Nanobody design against a Pseudomonas type II and III secretion system protein

The site on this Pseudomonas type II and III secretion system protein poses a mixed chemical problem. Its strands combine aliphatic side chains with serine, threonine and glycine, and charged residues lie both among them and in the adjoining loops. A binder has to cover the nonpolar parts while compensating any polar group it takes out of water.

Target sequence: MRWKIALLLLASASAASVQAADLKFSSAVDFTKMEVLLKDDQGANPDLVHLSVALAPAATERARAISLEALGQPLNLSINGQHISTGTVRSELGGELRITMSRSVAKRLLPTLID

Starting nanobody, a VHH of 124 residues: QVQLVESGGGLVQAGGSLTLSCVASGRTISTYNMGWFRQAPGKEREFVAAISRSSGSANYADSVKGRFTISRDDAKNTVYLQMNSLKPEETAVYYCAAGRPSLFADSEYDYDYWGQGTQVTVSS

Folding the sequences together gives this model.
């Protein structure tokens, strides 16, 4: 890290890339319950898919710790090796979580949930 | 099914304060993240504040940090938004929302239940 690190960290060139936290789940280990809402024509955005999960105890604690540390900061969410979304963490996670994704992401993810 | 009713809106001078309330019925709010959004005429609905069910932690849009405070009283099934140092650009319809816990609870798509809104008008 050079003398420009403070300025570089304030510069926008790569502000989120290295510093974004990662939250990674394996559905076989980390999810104890899964529900998918595939279509809601009365929803605000019908192109979105919603996955609702209950987390195993160890995954709950991991999600809580990571979300608390990343509060107000960008975080990358992955499931089964698939990038789901990146966003700003607005709340601490508990043992239940709804995950919103695009249809293209869902097409890649959903087959892996039932393997 | 959760019904949400906002109140406390009205006309206020710039620099003034208002407290919004959101009363829920049908179910307790103790299992929901609660949020406030606003929509000015001709603009998209935007995030204002959220408060977590699990820790009660609050988070705010950058434009309102330090001036607005979200709180919840689960015994009264009510969520509040204290708005201080109001600016004319904060004139909008303010909506209360409830949703299942979500990592990125600043999107309207993370909320399942919405109130009808309360008008806040900030005059210069």
């Amino acid at each position: 890290m050079r003398w420009k690190i403070a300025l570089l960290l304030l510069a926008s060139a790569s502000a989120a890339s290295v510093q974004a936290a990662d939250l990674k789940f394996s559905s076989a280990v980390d999810f104890t319950k899964m529900e998918v809402l595939l279509k809601d024509d009365q929803g605000a955005n019908p192109d979105l898919v919603h996955l609702s999960v209950a987390l195993a105890p160890a995954a709950t604690e991991r999600a809580r710790a990571i979300s608390l540390e990343a509060l107000g900061q960008p975080l990358n969410l992955s499931i089964n090796g698939q990038h789901i979304s990146t966003g700003t963490v607005r709340s601490e996670l508990g043992g239940e979580l709804r995950i919103t994704m695009s249809r293209s992401v869902a097409k890649r993810l959903l087959p892996t949930l039932i393997d | 099914q959760v019904q949400l009713v906002e109140s406390g809106g009205g006309l206020v001078q710039a620099g003034g304060s208002l407290t919004l309330s959101c009363v829920a019925s049908g179910r307790t709010i103790s299992t929901y993240n609660m949020g406030w959004f606003r929509q000015a005429p001709g603009k998209e609905r935007e995030f204002v504040a959220a408060i977590s069910r699990s820790s009660g932690s609050a988070n705010y849009a950058d434009s309102v940090k330090g001036r607005f405070t979200i709180s919840r009283d689960d015994a009264k099934n009510t969520v509040y938004l204290q708005m201080n140092s109001l600016k004319p650009e904060e004139t909008a319809v303010y909506y209360c929302a409830a949703g299942r816990p979500s990592l990125f609870a600043d999107s309207e798509y993370d909320y399942d239940y919405w109130g009808q809104g309360t008008q806040v008008t900030v005059s210069s």

All structures here are computed, and every statement about binding comes from a prediction, with nothing measured. Numbering runs sequentially along each chain and follows no antibody scheme. Substitutions are always in the nanobody, and each variant is made from the current lead and compared with it.

The first variant is A50M+A58S+L103I. A50 and A58 in CDR2 have no stable contact with the target, while L103 in CDR3 rests on target L75, V89 and L93 and shares a backbone hydrogen bond with target R90. Predicted binding is improved, and this becomes the current lead. M50 reaches target R90 and S91, S58 stays out of contact, and I103 settles against target L77, L93, L97 and I99. Nanobody S55 and D110 lose hydrogen bonds to target E92 and T100, and Y109 leaves target A44. Better nonpolar packing may outweigh those losses, though this variant alone cannot apportion the credit.

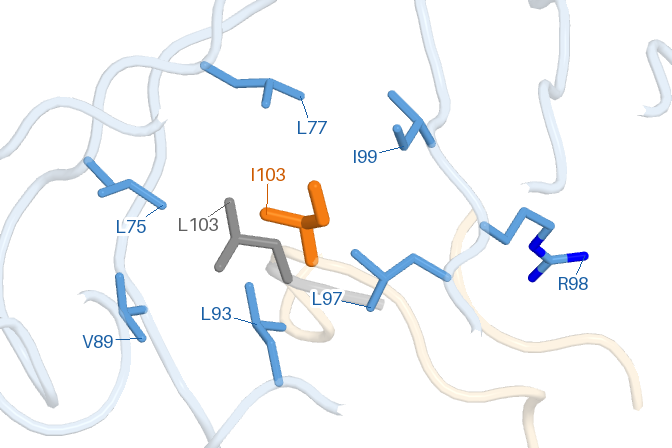
L103I with target L75, L77, V89, L93, L97, R98 and I99, showing the old side chain in gray, the new one in orange and the target's residues in blue. Each close-up shows one of several predicted models, with close polar atoms joined by dashes; only those that persist from model to model count as bonds in the text.

M50A takes away the methionine lying against target R90 and S91. It is predicted to weaken binding, and the complex can no longer be modelled with confidence. Methionine therefore contributes in this background, probably by reaching a surface that alanine is too short to cover.

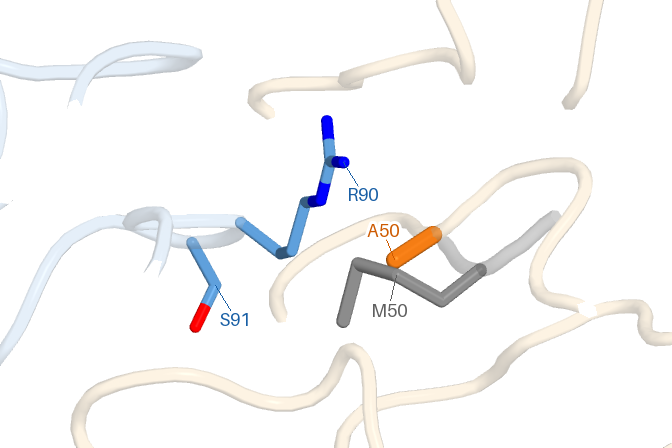
M50A with target R90 and S91.

D106F replaces a CDR3 aspartate that leans on target R90 and forms a salt bridge with it. Predicted binding is greatly reduced, and no reliable arrangement of the chains emerges. An aromatic ring can stack on arginine, but here it apparently cannot stand in for the opposite charge.

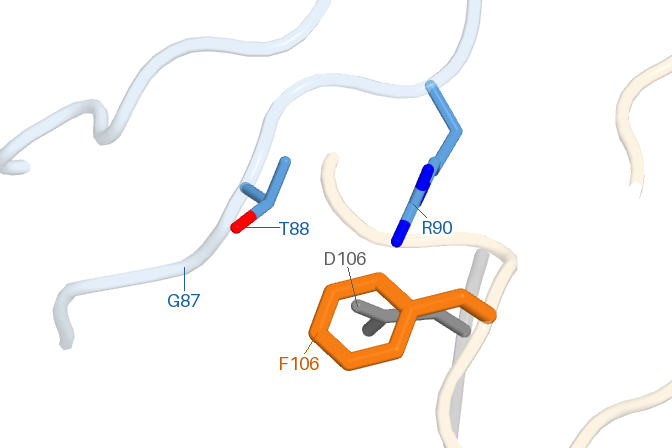
D106F with target G87, T88 and R90.

D106N exchanges the same partner of target R90 for its neutral amide. This is predicted to weaken binding severely, leaving the nanobody's placement uncertain. Because asparagine keeps nearly the same size and shape, the likely requirement is the carboxylate itself.

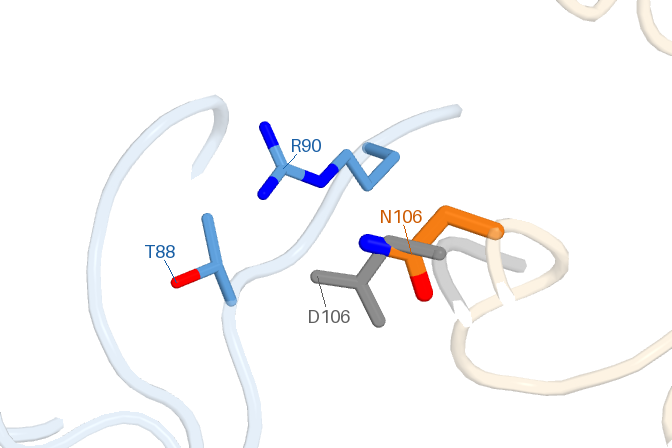
D106N with target T88 and R90.

S52R enlarges a CDR2 serine that only grazes target S91. Predicted binding drops sharply, and there is no dependable model of the new contacts. Arginine may be too bulky here, or may bring positive charge too near target R90.

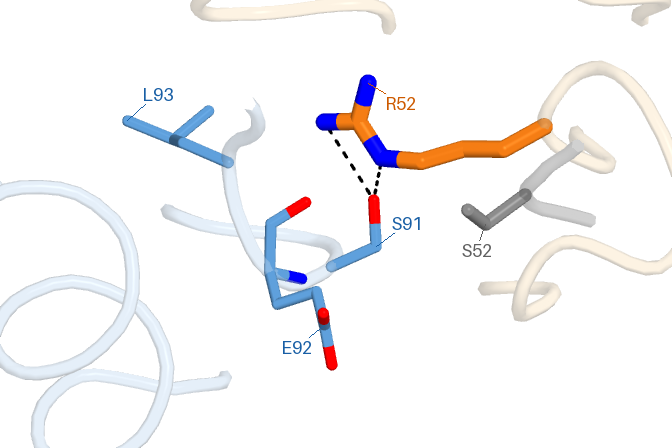
S52R with target S91, E92 and L93.

S52G+P101A+S102D alters that serine and adjacent CDR3 positions: P101 shares a backbone hydrogen bond with target R98, and S102 brushes target L93 and R98. The combination is predicted to weaken binding and gives no trustworthy complex. Glycine and alanine could both loosen their loops, but no single substitution can be blamed.

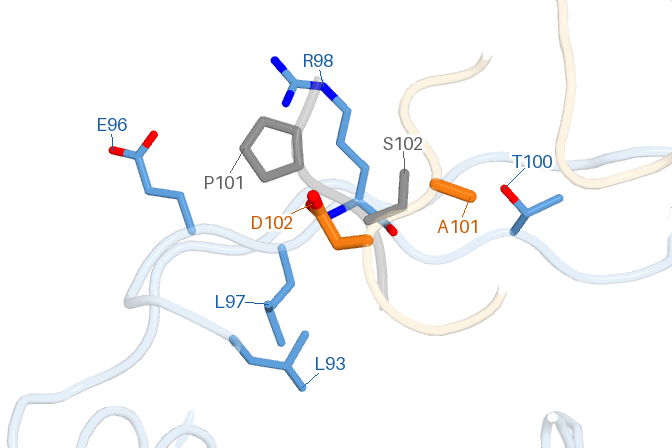
S102D and P101A with target L93, E96, L97, R98 and T100.

P101K changes only the proline whose backbone bonds to target R98. Predicted binding is much reduced, with the docking unresolved. Lysine, like alanine, lacks the ring that may hold this backbone in position, and it also adds positive charge near the target arginine.

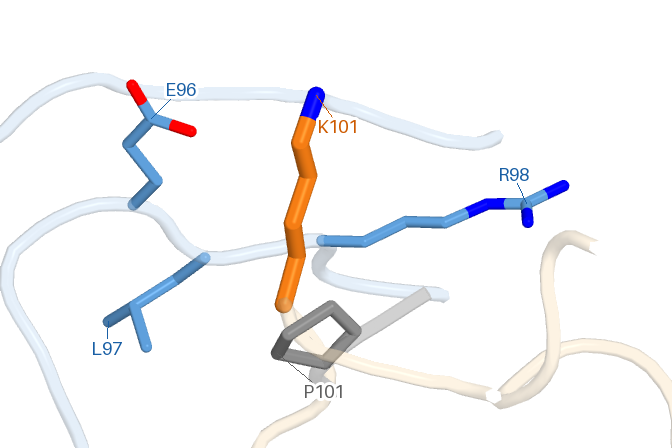
P101K with target E96, L97 and R98.

Y109W enlarges the CDR3 aromatic residue resting on target N45 and L48. Predicted binding is essentially unchanged, so the current lead keeps tyrosine. Tryptophan covers the same residues, suggesting that this patch accepts either ring and gains little from the larger one.

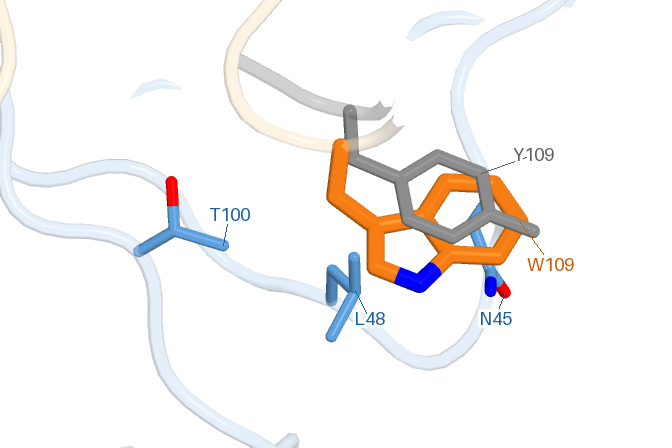
Y109W with target N45, L48 and T100.

D110R reverses the charge of a CDR3 residue whose link to target R98 is a hydrogen bond involving backbone. A large loss of binding is predicted, and the model finds no convincing fit. A backbone bond could in principle survive the swap, so repulsion from R98 or a disturbed loop is a plausible cause.

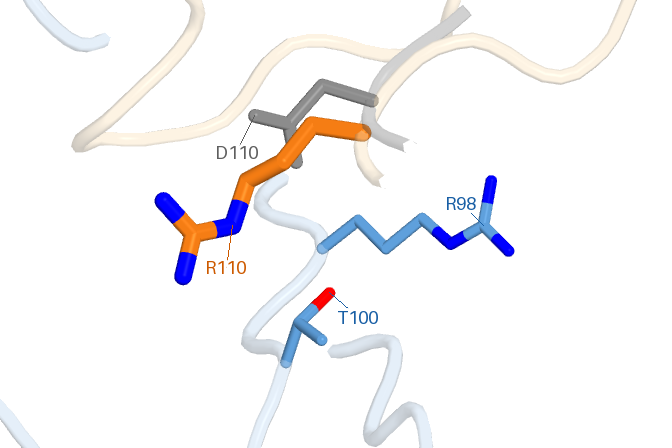
D110R with target R98 and T100.

S55H+F104H+D112N spans CDR2 and CDR3. S55 lightly touches target E92, F104 lies across target L75 and the strand from S85 to T88, and D112 makes a salt bridge with target R98. Together they are predicted to weaken binding greatly, and the interface is left undefined. A more polar ring at 104 and the missing charge at 112 are both candidates, but their effects cannot be separated.

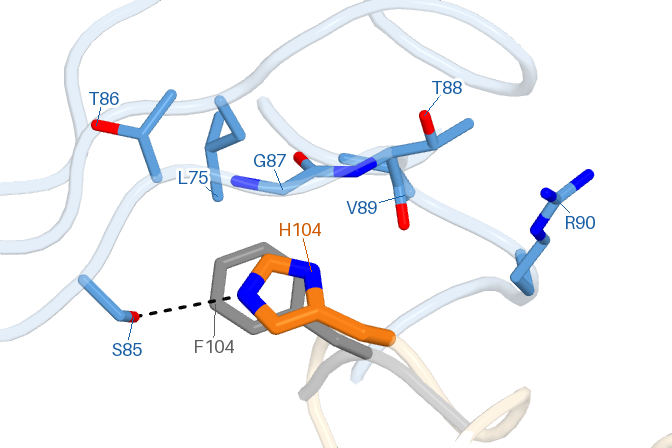
F104H with target L75, S85, T86, G87, T88, V89 and R90.

F104Q alone replaces the ring covering target L75 and S85 to T88. Predicted binding falls steeply, with no credible bound structure. Target G87 has no side chain, so this stretch probably offers a flat surface that suits a phenyl ring better than a flexible polar amide.

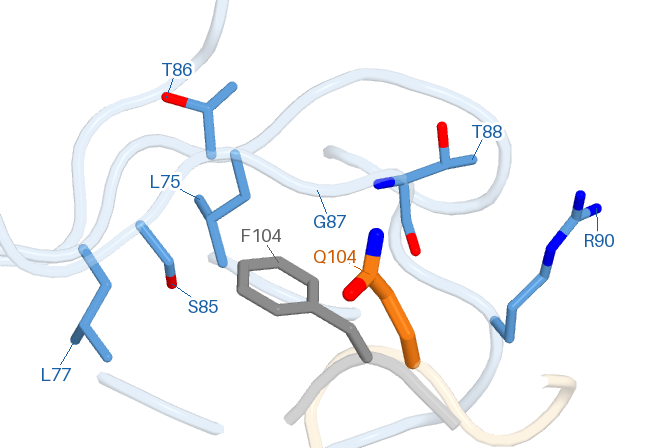
F104Q with target L75, L77, S85, T86, G87, T88 and R90.

S107P changes a CDR3 serine that has no lasting contact with the target. It is predicted to weaken binding markedly, and the nanobody cannot be placed reliably. The contacts offer no explanation, but proline restricts the backbone and removes its amide hydrogen, which could distort the loop next to D106.

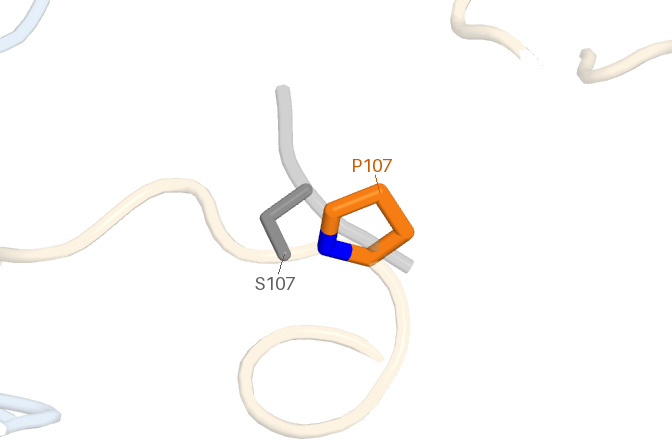
S107P laid onto the earlier design's pose, with no target residue close enough to be drawn.

S107T adds a methyl group to the same noncontacting serine. The substitution is predicted to strengthen binding and is carried into the current lead. T107 does not engage the target either, but nanobody I103 and Y109 gain backbone hydrogen bonds to target R98, while I103 leaves target L93. Taken with the proline result, this suggests that position 107 acts through the shape of CDR3.

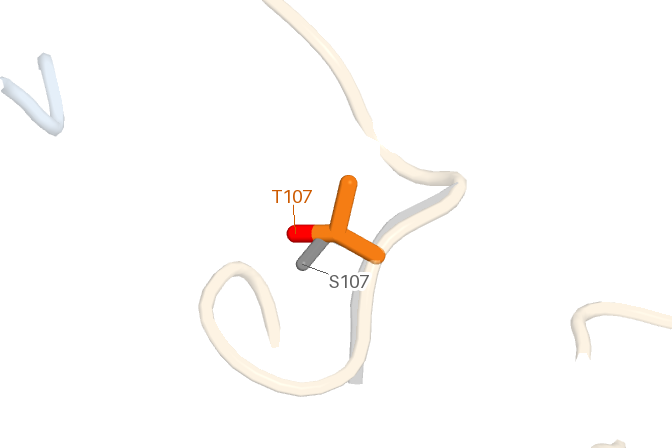
S107T, with no target residue close enough to be drawn.

F104Y adds a hydroxyl to the ring that now rests on target L75, T86, G87 and T88. Predicted binding is reduced, and phenylalanine stays. Tyrosine hydrogen bonds to the backbone of target L75 and S85 and to the S85 side chain, and it lies along S85 to G87. However, nanobody M50 loses its packing on target R90 and S91, and Y60 loses its backbone hydrogen bond to R90. Satisfying the hydroxyl seems to shift the nanobody at the expense of contacts elsewhere.

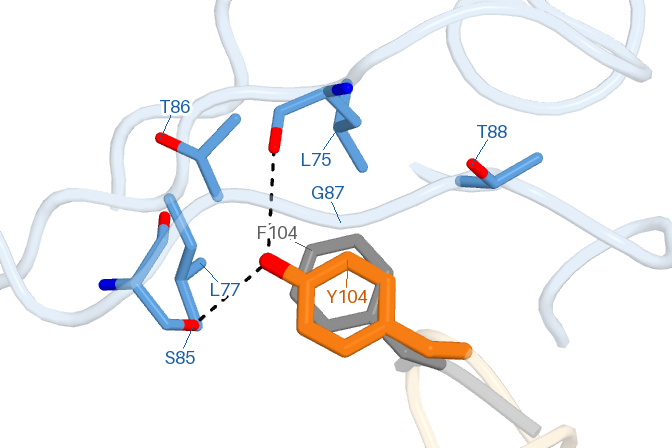
F104Y with target L75, L77, S85, T86, G87 and T88.

D106K puts a positive charge in place of the aspartate paired with target R90. Predicted binding is far weaker, and no confident complex results. Lysine would be expected to repel the arginine, consistent with the need for an acid suggested by phenylalanine and asparagine.

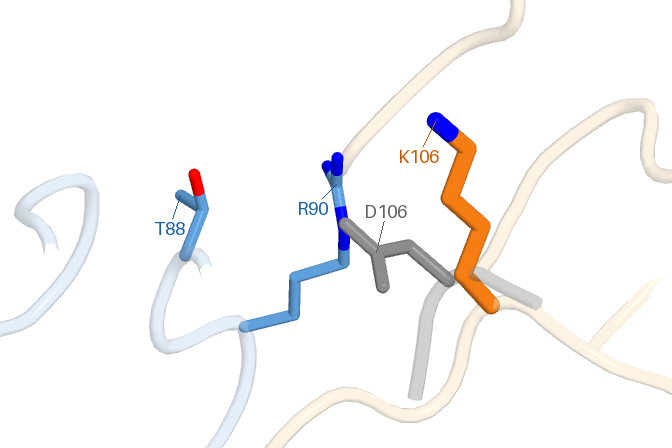
D106K with target T88 and R90.

In S102D+F104R+Y109R, S102 starts against target R98, F104 on target L75 and T86 to T88, and Y109 on target N45 and L48, with a backbone hydrogen bond to R98. The set is predicted to weaken binding drastically and has no well-defined docking. Trading aromatic rings for positive charges near the target's arginines is a likely cause. S102D again appears only in combination, so its own effect is unknown.

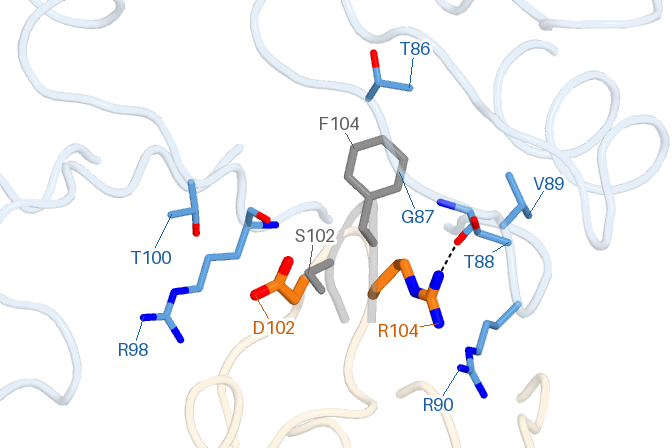
F104R and S102D with target T86, G87, T88, V89, R90, R98 and T100.

R100P replaces a CDR3 arginine that sits close to the like charge of target R98. Predicted binding is greatly improved, and the variant becomes the current lead. P100 packs against R98, although nanobody D110 gives up its backbone hydrogen bond to that residue. Relief of repulsion probably helps, and a proline next to P101 may also stiffen the loop in a useful shape.

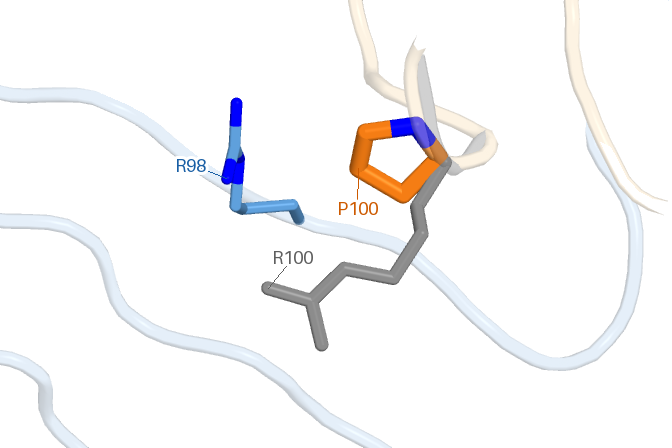
R100P with target R98.

The best design overall carries A50M+A58S+R100P+L103I+S107T. Its predicted binding is greatly improved over the start, though the modelled interface is only moderately confident.

Final sequence: QVQLVESGGGLVQAGGSLTLSCVASGRTISTYNMGWFRQAPGKEREFVAMISRSSGSSNYADSVKGRFTISRDDAKNTVYLQMNSLKPEETAVYYCAAGPPSIFADTEYDYDYWGQGTQVTVSS

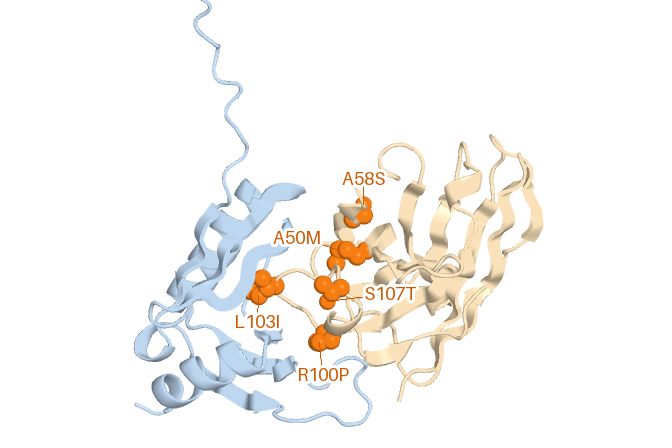
The final complex, with the target in pale blue, the nanobody in pale orange and the side chains that differ from the start as orange spheres.

The predictions favor a binder organized around target R90 and R98. R90 wants aspartate at nanobody 106 and the reach of methionine at 50, with further contacts from N59 and framework F47 and Y60. R98 is met by a salt bridge from D112, packing from P100 and backbone hydrogen bonds from P101, I103 and Y109. The nonpolar surfaces suit phenylalanine at 104 over target L75 and T86 to T88, and tyrosine or tryptophan at 109 over target N45 and L48. Isoleucine at 103 covers target L77 and I99, although it was never tested alone, and threonine is favored at the noncontacting position 107. The predictions argue against positive charge at 52, 100, 101, 106 or 110, neutralizing D106, polar groups at 104, and proline at 107.